Scientist: How does a small helical binder grip a surface where exposed hydrophobic side chains lie among glutamines and lysines? That is the problem posed by this site on a Dabb family protein from a Saprospiraceae bacterium.

The target is: MNRRLFNSLGFTSLLAPMTGFNISLESKDPKQMKDIFIHHVFVWLKNPESESDLSQLIEGLQGLTKIKSIKSYHLGVPAATKRDVIDATYAVSWLTIFANSADEQAYQIDQIHLDFIKNYKHLWSKIVVYDSIDHE

The starting minibinder is: QSNFSAELREGVEEILREKYGEEEAPEALEIFFKYGLYIIVEYYEENPDITGEEAAEKLLEEMDLEEIKEIGEEYADELYI

Predicted starting complex, target first:
């Protein structure tokens, strides 16, 4: 009898959604990113005052988002924050997240990435790279 | 879908494992990818139809890891975006 309760649903008493239950499922706590490899790059332009060069660099970086090994990304510019410890001298912050080191290496040699280097490497004078993994 | 990167990695891994043995191949592989990006880009530009496996064979036939490292120390650190 119990094996047939769900399967014979023509007359189920579950007609209304559980609205209160849905509200209680929302989490207020920040989510932890786990089991990832973070590749974070800061880029300085040869011509930092050139809006055209900045736009071209951003265009090139947006093209990299098609690389399938990327789990997620953020493309940013310096925030307007001011403190002595803030380095806001870079042009672009390029954050990519991968499942592991092998996926990041596949990204580096992906044909899309090779084309990006070929077409855009003349724009920048310096990069700084921070690669990180889970602390545990 | 391809697969240049997957073919290149597999080819390089196979060649380095054969050349250096199972115990040393992981370190050799790290050196190749740490320093090799500039050379990979140049080779790809000259041979745009080459497969990743063919590129692995050609690059490692023509250069050893010390040559790759010397060239890469000058250029590769500026390309890993």
């Amino acid at each position: 009898m119990n094996r047939r309760l769900f399967n014979s649903l023509g007359f189920t008493s579950l007609l209304a959604p559980m609205t209160g239950f849905n509200i209680s499922l929302e989490s207020k706590d920040p989510k932890q990113m786990k089991d990832i490899f973070i590749h974070h790059v800061f880029v300085w332009l040869k011509n930092p005052e050139s809006e055209s060069d900045l736009s071209q660099l951003i265009e090139g970086l947006q093209g990299l988002t098609k690389i399938k090994s990327i789990k997620s990304y953020h493309l940013g510019v310096p925030a307007a924050t001011k403190r002595d410890v803030i380095d806001a001298t870079y042009a672009v912050s390029w954050l990519t997240i991968f499942a592991n080191s092998a996926d990041e290496q596949a990204y580096q040699i992906d044909q899309i990435h090779l084309d990006f280097i070929k077409n855009y490497k003349h724009l920048w004078s310096k990069i700084v790279v921070y690669d990180s993994i889970d602390h545990e | 879908q391809s697969n240049f990167s997957a073919e290149l990695r597999e080819g390089v891994e196979e060649i380095l494992r054969e050349k250096y043995g199972e115990e040393e191949a992981p370190e050799a592989l790290e050196i190749f990818f740490k320093y090799g990006l500039y050379i990979i880009v140049e080779y790809y530009e000259e041979n745009p139809d080459i497969t990743g496996e063919e590129a692995a064979e050609k690059l490692l036939e023509e250069m050893d890891l010390e040559e790759i490292k010397e060239i890469g120390e000058e250029y590769a650190d500026e390309l890993y975006i």

Colleague: Its first two helices lie against a helical stretch of the target, and its C-terminal tail reaches toward target strands. These structures and outcomes are computed, with a predicted interface score standing in for an assay.

Scientist: The first round makes L37->M in binder helix 2 and Y80->F in the tail. L37 rests on target I117, and Y80 on target Q108.

Colleague: The pair comes out behind in the prediction, with no reliable placement of the binder. Even these mild changes may disturb the fit, though neither can be blamed alone.

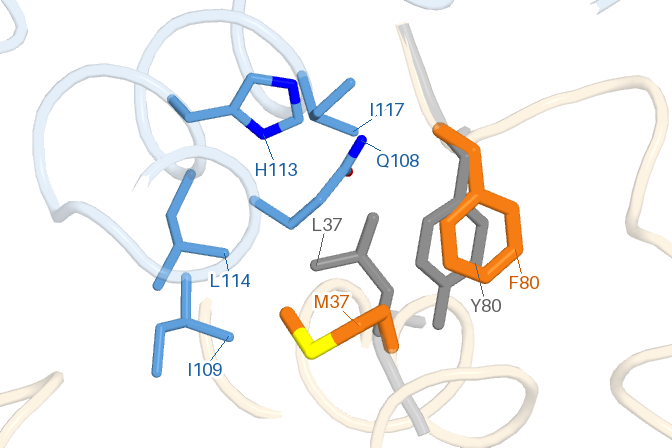
Y80->F and L37->M near target Q108 and I117, with old side chains gray, new ones orange and target residues blue. In every panel, a dashed line is a polar contact in that particular model; a bond that most other predictions lack is treated as absent in the text.

Scientist: What about V41->A? Binder V41, in helix 2, also touches target I117.

Colleague: It is inferior by the score, and the pose is uncertain. Alanine probably leaves too little side chain to cover that isoleucine.

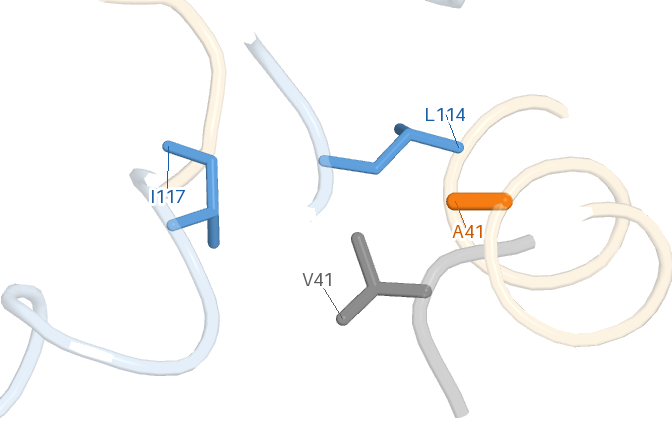
V41->A near target L114 and I117.

Scientist: Next come F4->M in helix 1, where the ring meets target L114, and L37->R, at the contact with target I117.

Colleague: This design is predicted to bind far more weakly and has no dependable pose. A charge beside hydrophobic residues could be costly, as could losing the ring.

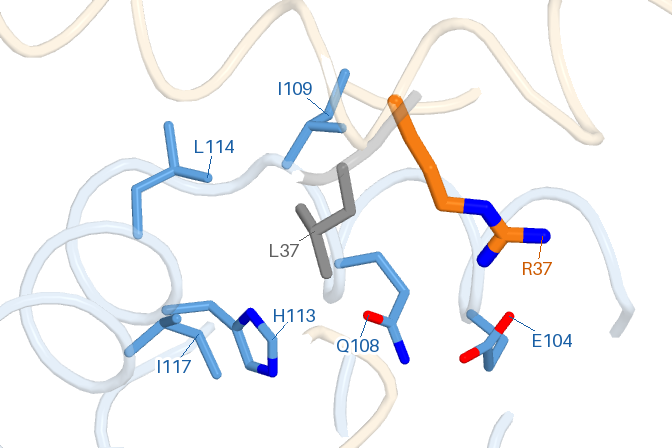
L37->R near target L114 and I117.

Scientist: And S5->V with Y44->K? S5, in helix 1, touches target I109. Y44, in helix 2, lies against target Q111, L114 and D115 and hydrogen-bonds to Q111.

Colleague: They are predicted to destabilize the complex, leaving its geometry unclear. Branched valine suits helices poorly, and the lysine might be repelled by target K118.

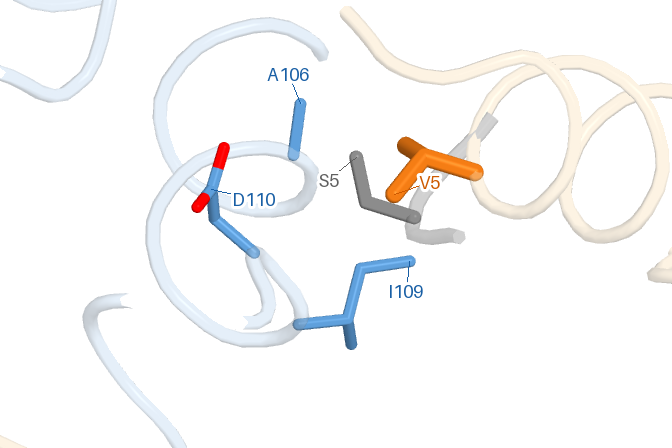
S5->V near target A106, I109 and D110.

Scientist: Suppose L37->Q and Y80->H replace the side chains touching target I117 and Q108, respectively.

Colleague: The prediction puts that far behind the parent, without a trustworthy pose. Both sites lose hydrophobic surface, which may be the cost.

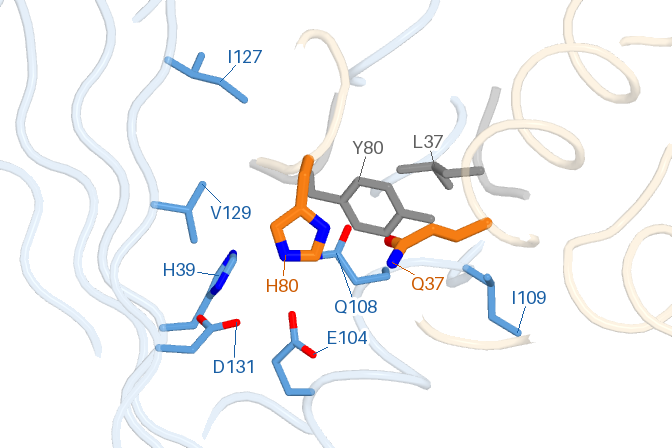
Y80->H and L37->Q near target H39, Q108 and I109.

Scientist: In the tail, E78 hydrogen-bonds through its backbone to target W124, and Y80 leans on target Q108. What do E78->R and Y80->E do?

Colleague: By the score they are inferior, and the binder's position is unresolved. Arginine can offer the same backbone bond, so I suspect the rearranged charges or the missing ring.

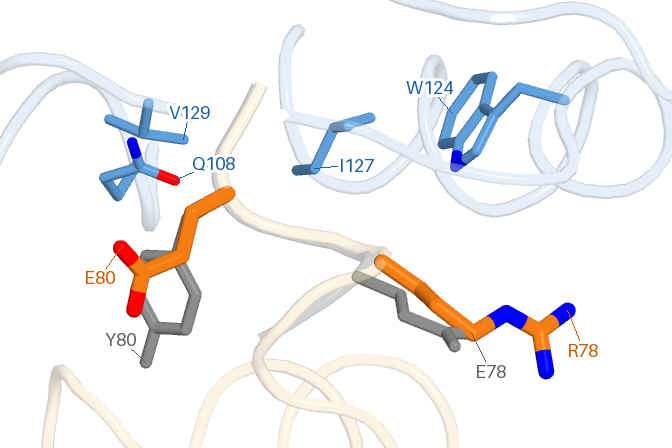
Y80->E and E78->R near target Q108 and W124.

Scientist: How about E78->F, at that same backbone bond, with L79->F? Binder L79 touches target I117 and K121.

Colleague: The score is essentially unchanged, so the starting design remains the parent. F78 keeps the bond and adds packing against target W124 and S125, while F79 keeps leucine's partners. Gains may be offset elsewhere, since binder L37 loses target I117 and binder Y44 loses target L114.

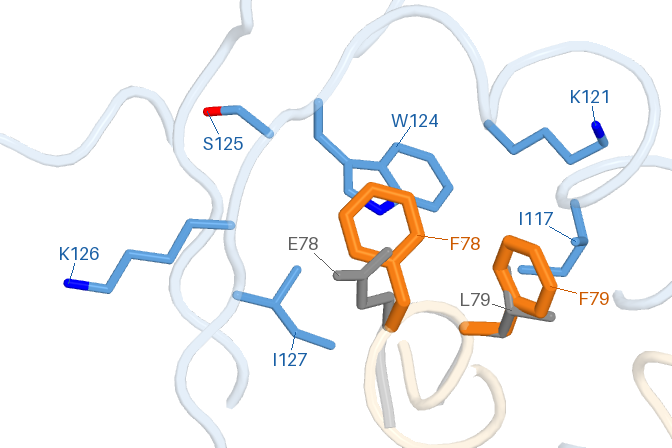
L79->F and E78->F near target I117, K121, W124 and S125.

Scientist: Helix 1 now takes S5->A and R9->Q. S5 touches target I109, and R9 hydrogen-bonds to target Q105.

Colleague: This pair comes out ahead in the prediction and becomes the parent. A5 and Q9 keep those same interactions, so contacts don't explain the gain. Alanine's preference for helices may contribute.

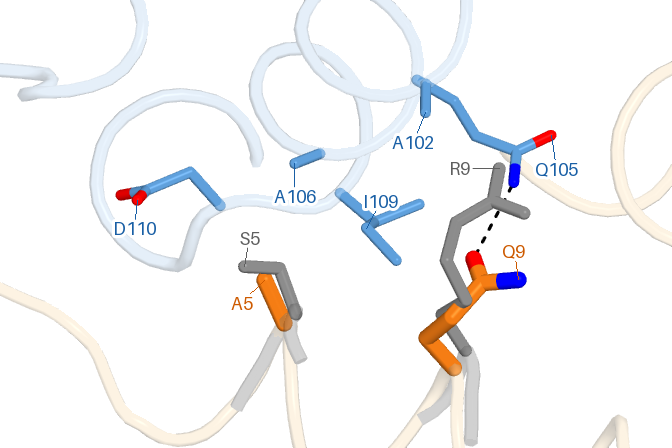
S5->A and R9->Q near target Q105 and I109.

Scientist: Then E78->D, at the bond to target W124, and I81->V? Terminal I81 nestles against target V41, F116, W124 and I127, its backbone bonding to target H39 and Y107.

Colleague: Tighter binding is predicted, and both are carried forward. D78 keeps its bond and now lies against target W124 and I127. V81 loses target V41 but adds a backbone bond to target H113. Shorter side chains may seat the tail better, though their contributions aren't separated.

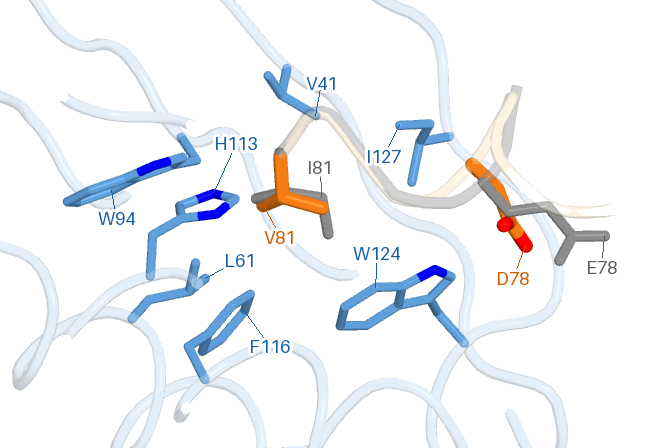
I81->V and E78->D near target V41, H113, F116, W124 and I127.

Scientist: What follows from L8->F with D78->E? L8, in helix 1, meets target I109, and D78 touches target W124 and I127.

Colleague: The result is far inferior by the score. F8 still reaches target I109, but E78 keeps only its backbone bond. Binder F4, Q9 and L37 lose contacts with target Q111, Q105 and I117, respectively. The bulkier ring may displace the helices, the tail may loosen, or both.

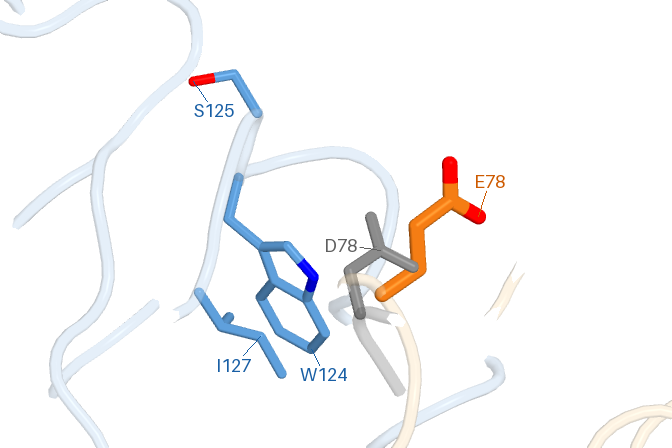
D78->E near target W124, S125 and I127.

Scientist: Consider F4->I and Y44->R. Both old rings touch target Q111 and L114, and Y44 also hydrogen-bonds to target D115.

Colleague: They are predicted to destabilize the complex greatly, and no clear pose emerges. This echoes the earlier rounds that removed F4 or made position 44 positive, but again two changes are confounded.

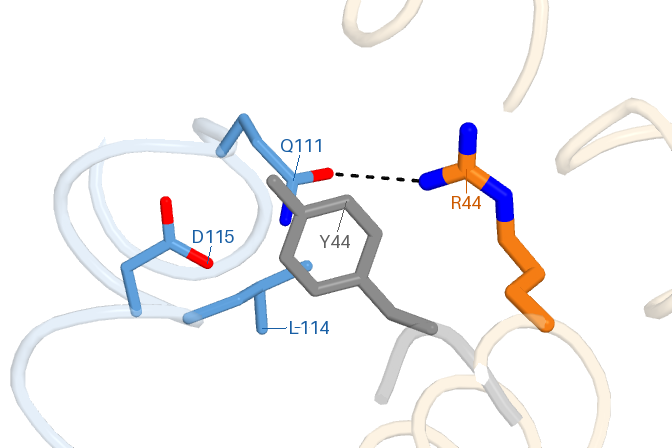
Y44->R near target Q111, L114 and D115.

Scientist: E30->D and K34->N alter helix 2 residues that have no steady contact with the target. What happens?

Colleague: The design is superior by the score and becomes the parent. Neither new residue engages the target. Binder Q9 trades its bond to target Q105 for packing against target I109, and binder F4 loses target Q111. Any benefit is presumably indirect, and these contacts don't explain it.

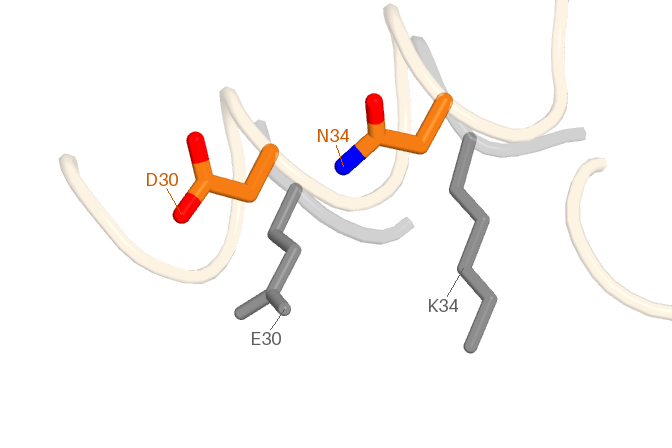
E30->D and K34->N, with no target residue close enough to be drawn.

Scientist: Now L37->Y, at the target I117 contact, comes with D49->E, in a binder loop with no lasting target contact.

Colleague: Weaker binding is predicted. Y37 leaves target I117, hydrogen-bonds to target Q108 and H113, and touches target Q108, I109 and L114. E49 makes no steady contact, and binder Y80 loses its backbone bond to target H39. The new polar bonds apparently don't repay the rearrangement.

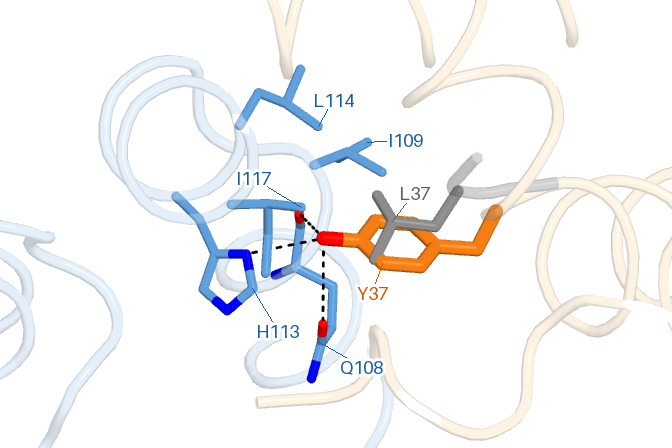
L37->Y near target Q108, H113 and I117.

Scientist: And if L37->Y is paired with E73->R? The leucine again starts on target I117, while E73, in helix 4, has no steady partner on the target.

Colleague: That falls far behind in the prediction. Y37 shifts to target Q108 and I109, and R73 stays unengaged. Binder I40, Y44 and D78 lose packing with target L114, Q111 and I127, respectively. Tyrosine is common to both rounds, suggesting it is too bulky here, though its companions may matter.

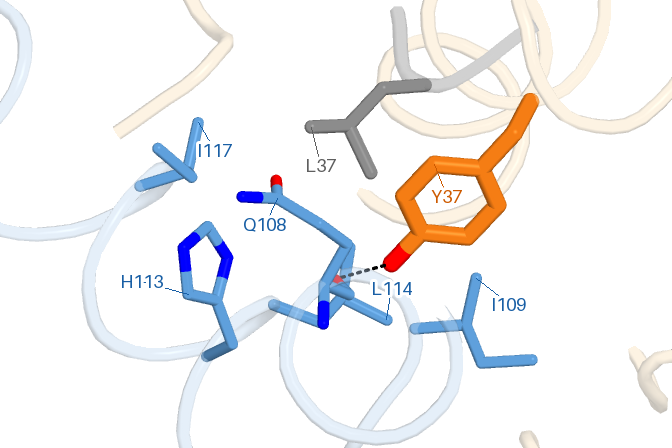
L37->Y near target Q108, I109 and I117.

Scientist: What does Y44->T do alone? The tyrosine hydrogen-bonds to target Q111 and D115 and rests against Q111 and L114.

Colleague: It is predicted to stabilize the complex and is carried forward. T44 gives up those partners and hydrogen-bonds to target K118, which binder V41 now also touches. So the ring is dispensable. A small neutral residue probably accommodates that lysine better than tyrosine or the long, positive residues tried earlier.

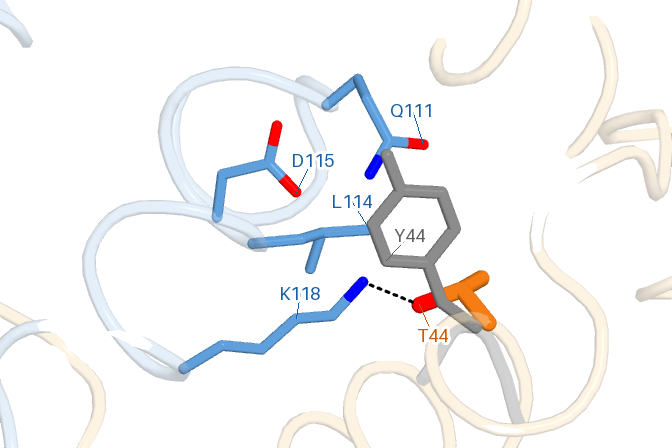
Y44->T near target Q111, D115 and K118.

Scientist: And L37->E alone, replacing the leucine against target I117?

Colleague: Much weaker binding is predicted, with no credible pose. This time the substitution is isolated, and burying a carboxylate against hydrophobic side chains is the likely penalty.

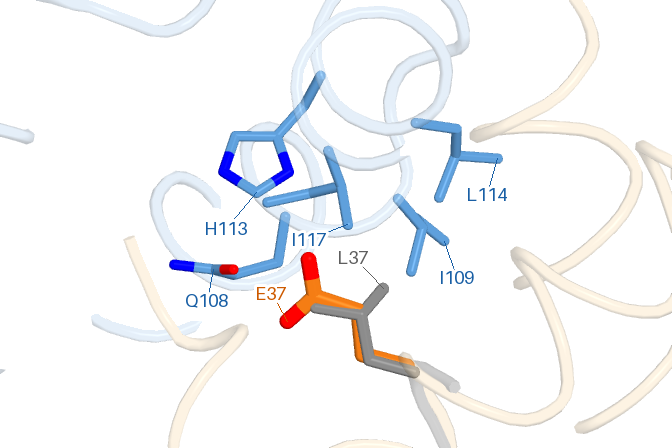
L37->E near target L114 and I117.

Scientist: Which design is best overall?

Colleague: The one combining S5->A, R9->Q, E30->D, K34->N, Y44->T, E78->D and I81->V. It comes out far ahead of the start in the prediction, with a confidently modelled interface.

Its sequence is: QSNFAAELQEGVEEILREKYGEEEAPEALDIFFNYGLYIIVEYTEENPDITGEEAAEKLLEEMDLEEIKEIGEEYADDLYV

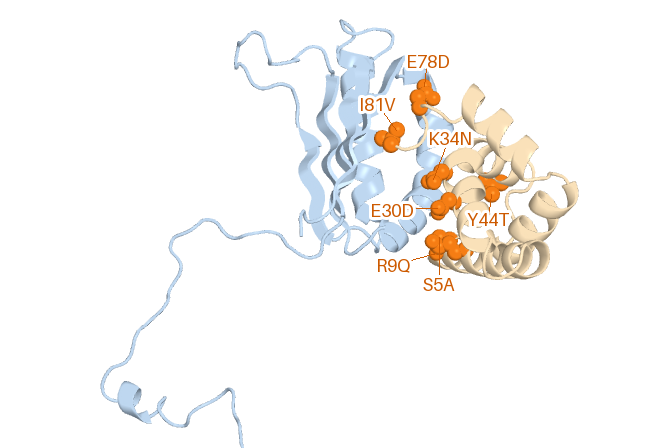
The whole final complex, with the target pale blue, the binder pale orange and side chains that differ from the start as orange spheres.

Scientist: So what does this target want from a binder?

Colleague: The predictions favor hydrophobic cover for target I109, L114 and I117. Binder A5, L8, Q9 and F33 meet the first, F4, I40 and V41 the second, and L37, V41 and L79 the third. They favor leucine at binder position 37, valine over alanine at 41, and a small hydroxyl-bearing residue at 44 facing target K118.

In the tail, they favor the compact D78 and V81 together, with Y80 retained. Backbone bonds there reach target H39, Y107, H113 and W124, while V81 sits against target F116, W124 and I127.

They disfavor glutamate at binder position 37 most clearly. On the weaker evidence of paired substitutions, they also argue against other replacements there, replacing F4 or Y80, extra bulk at 8 and positive charge at 44.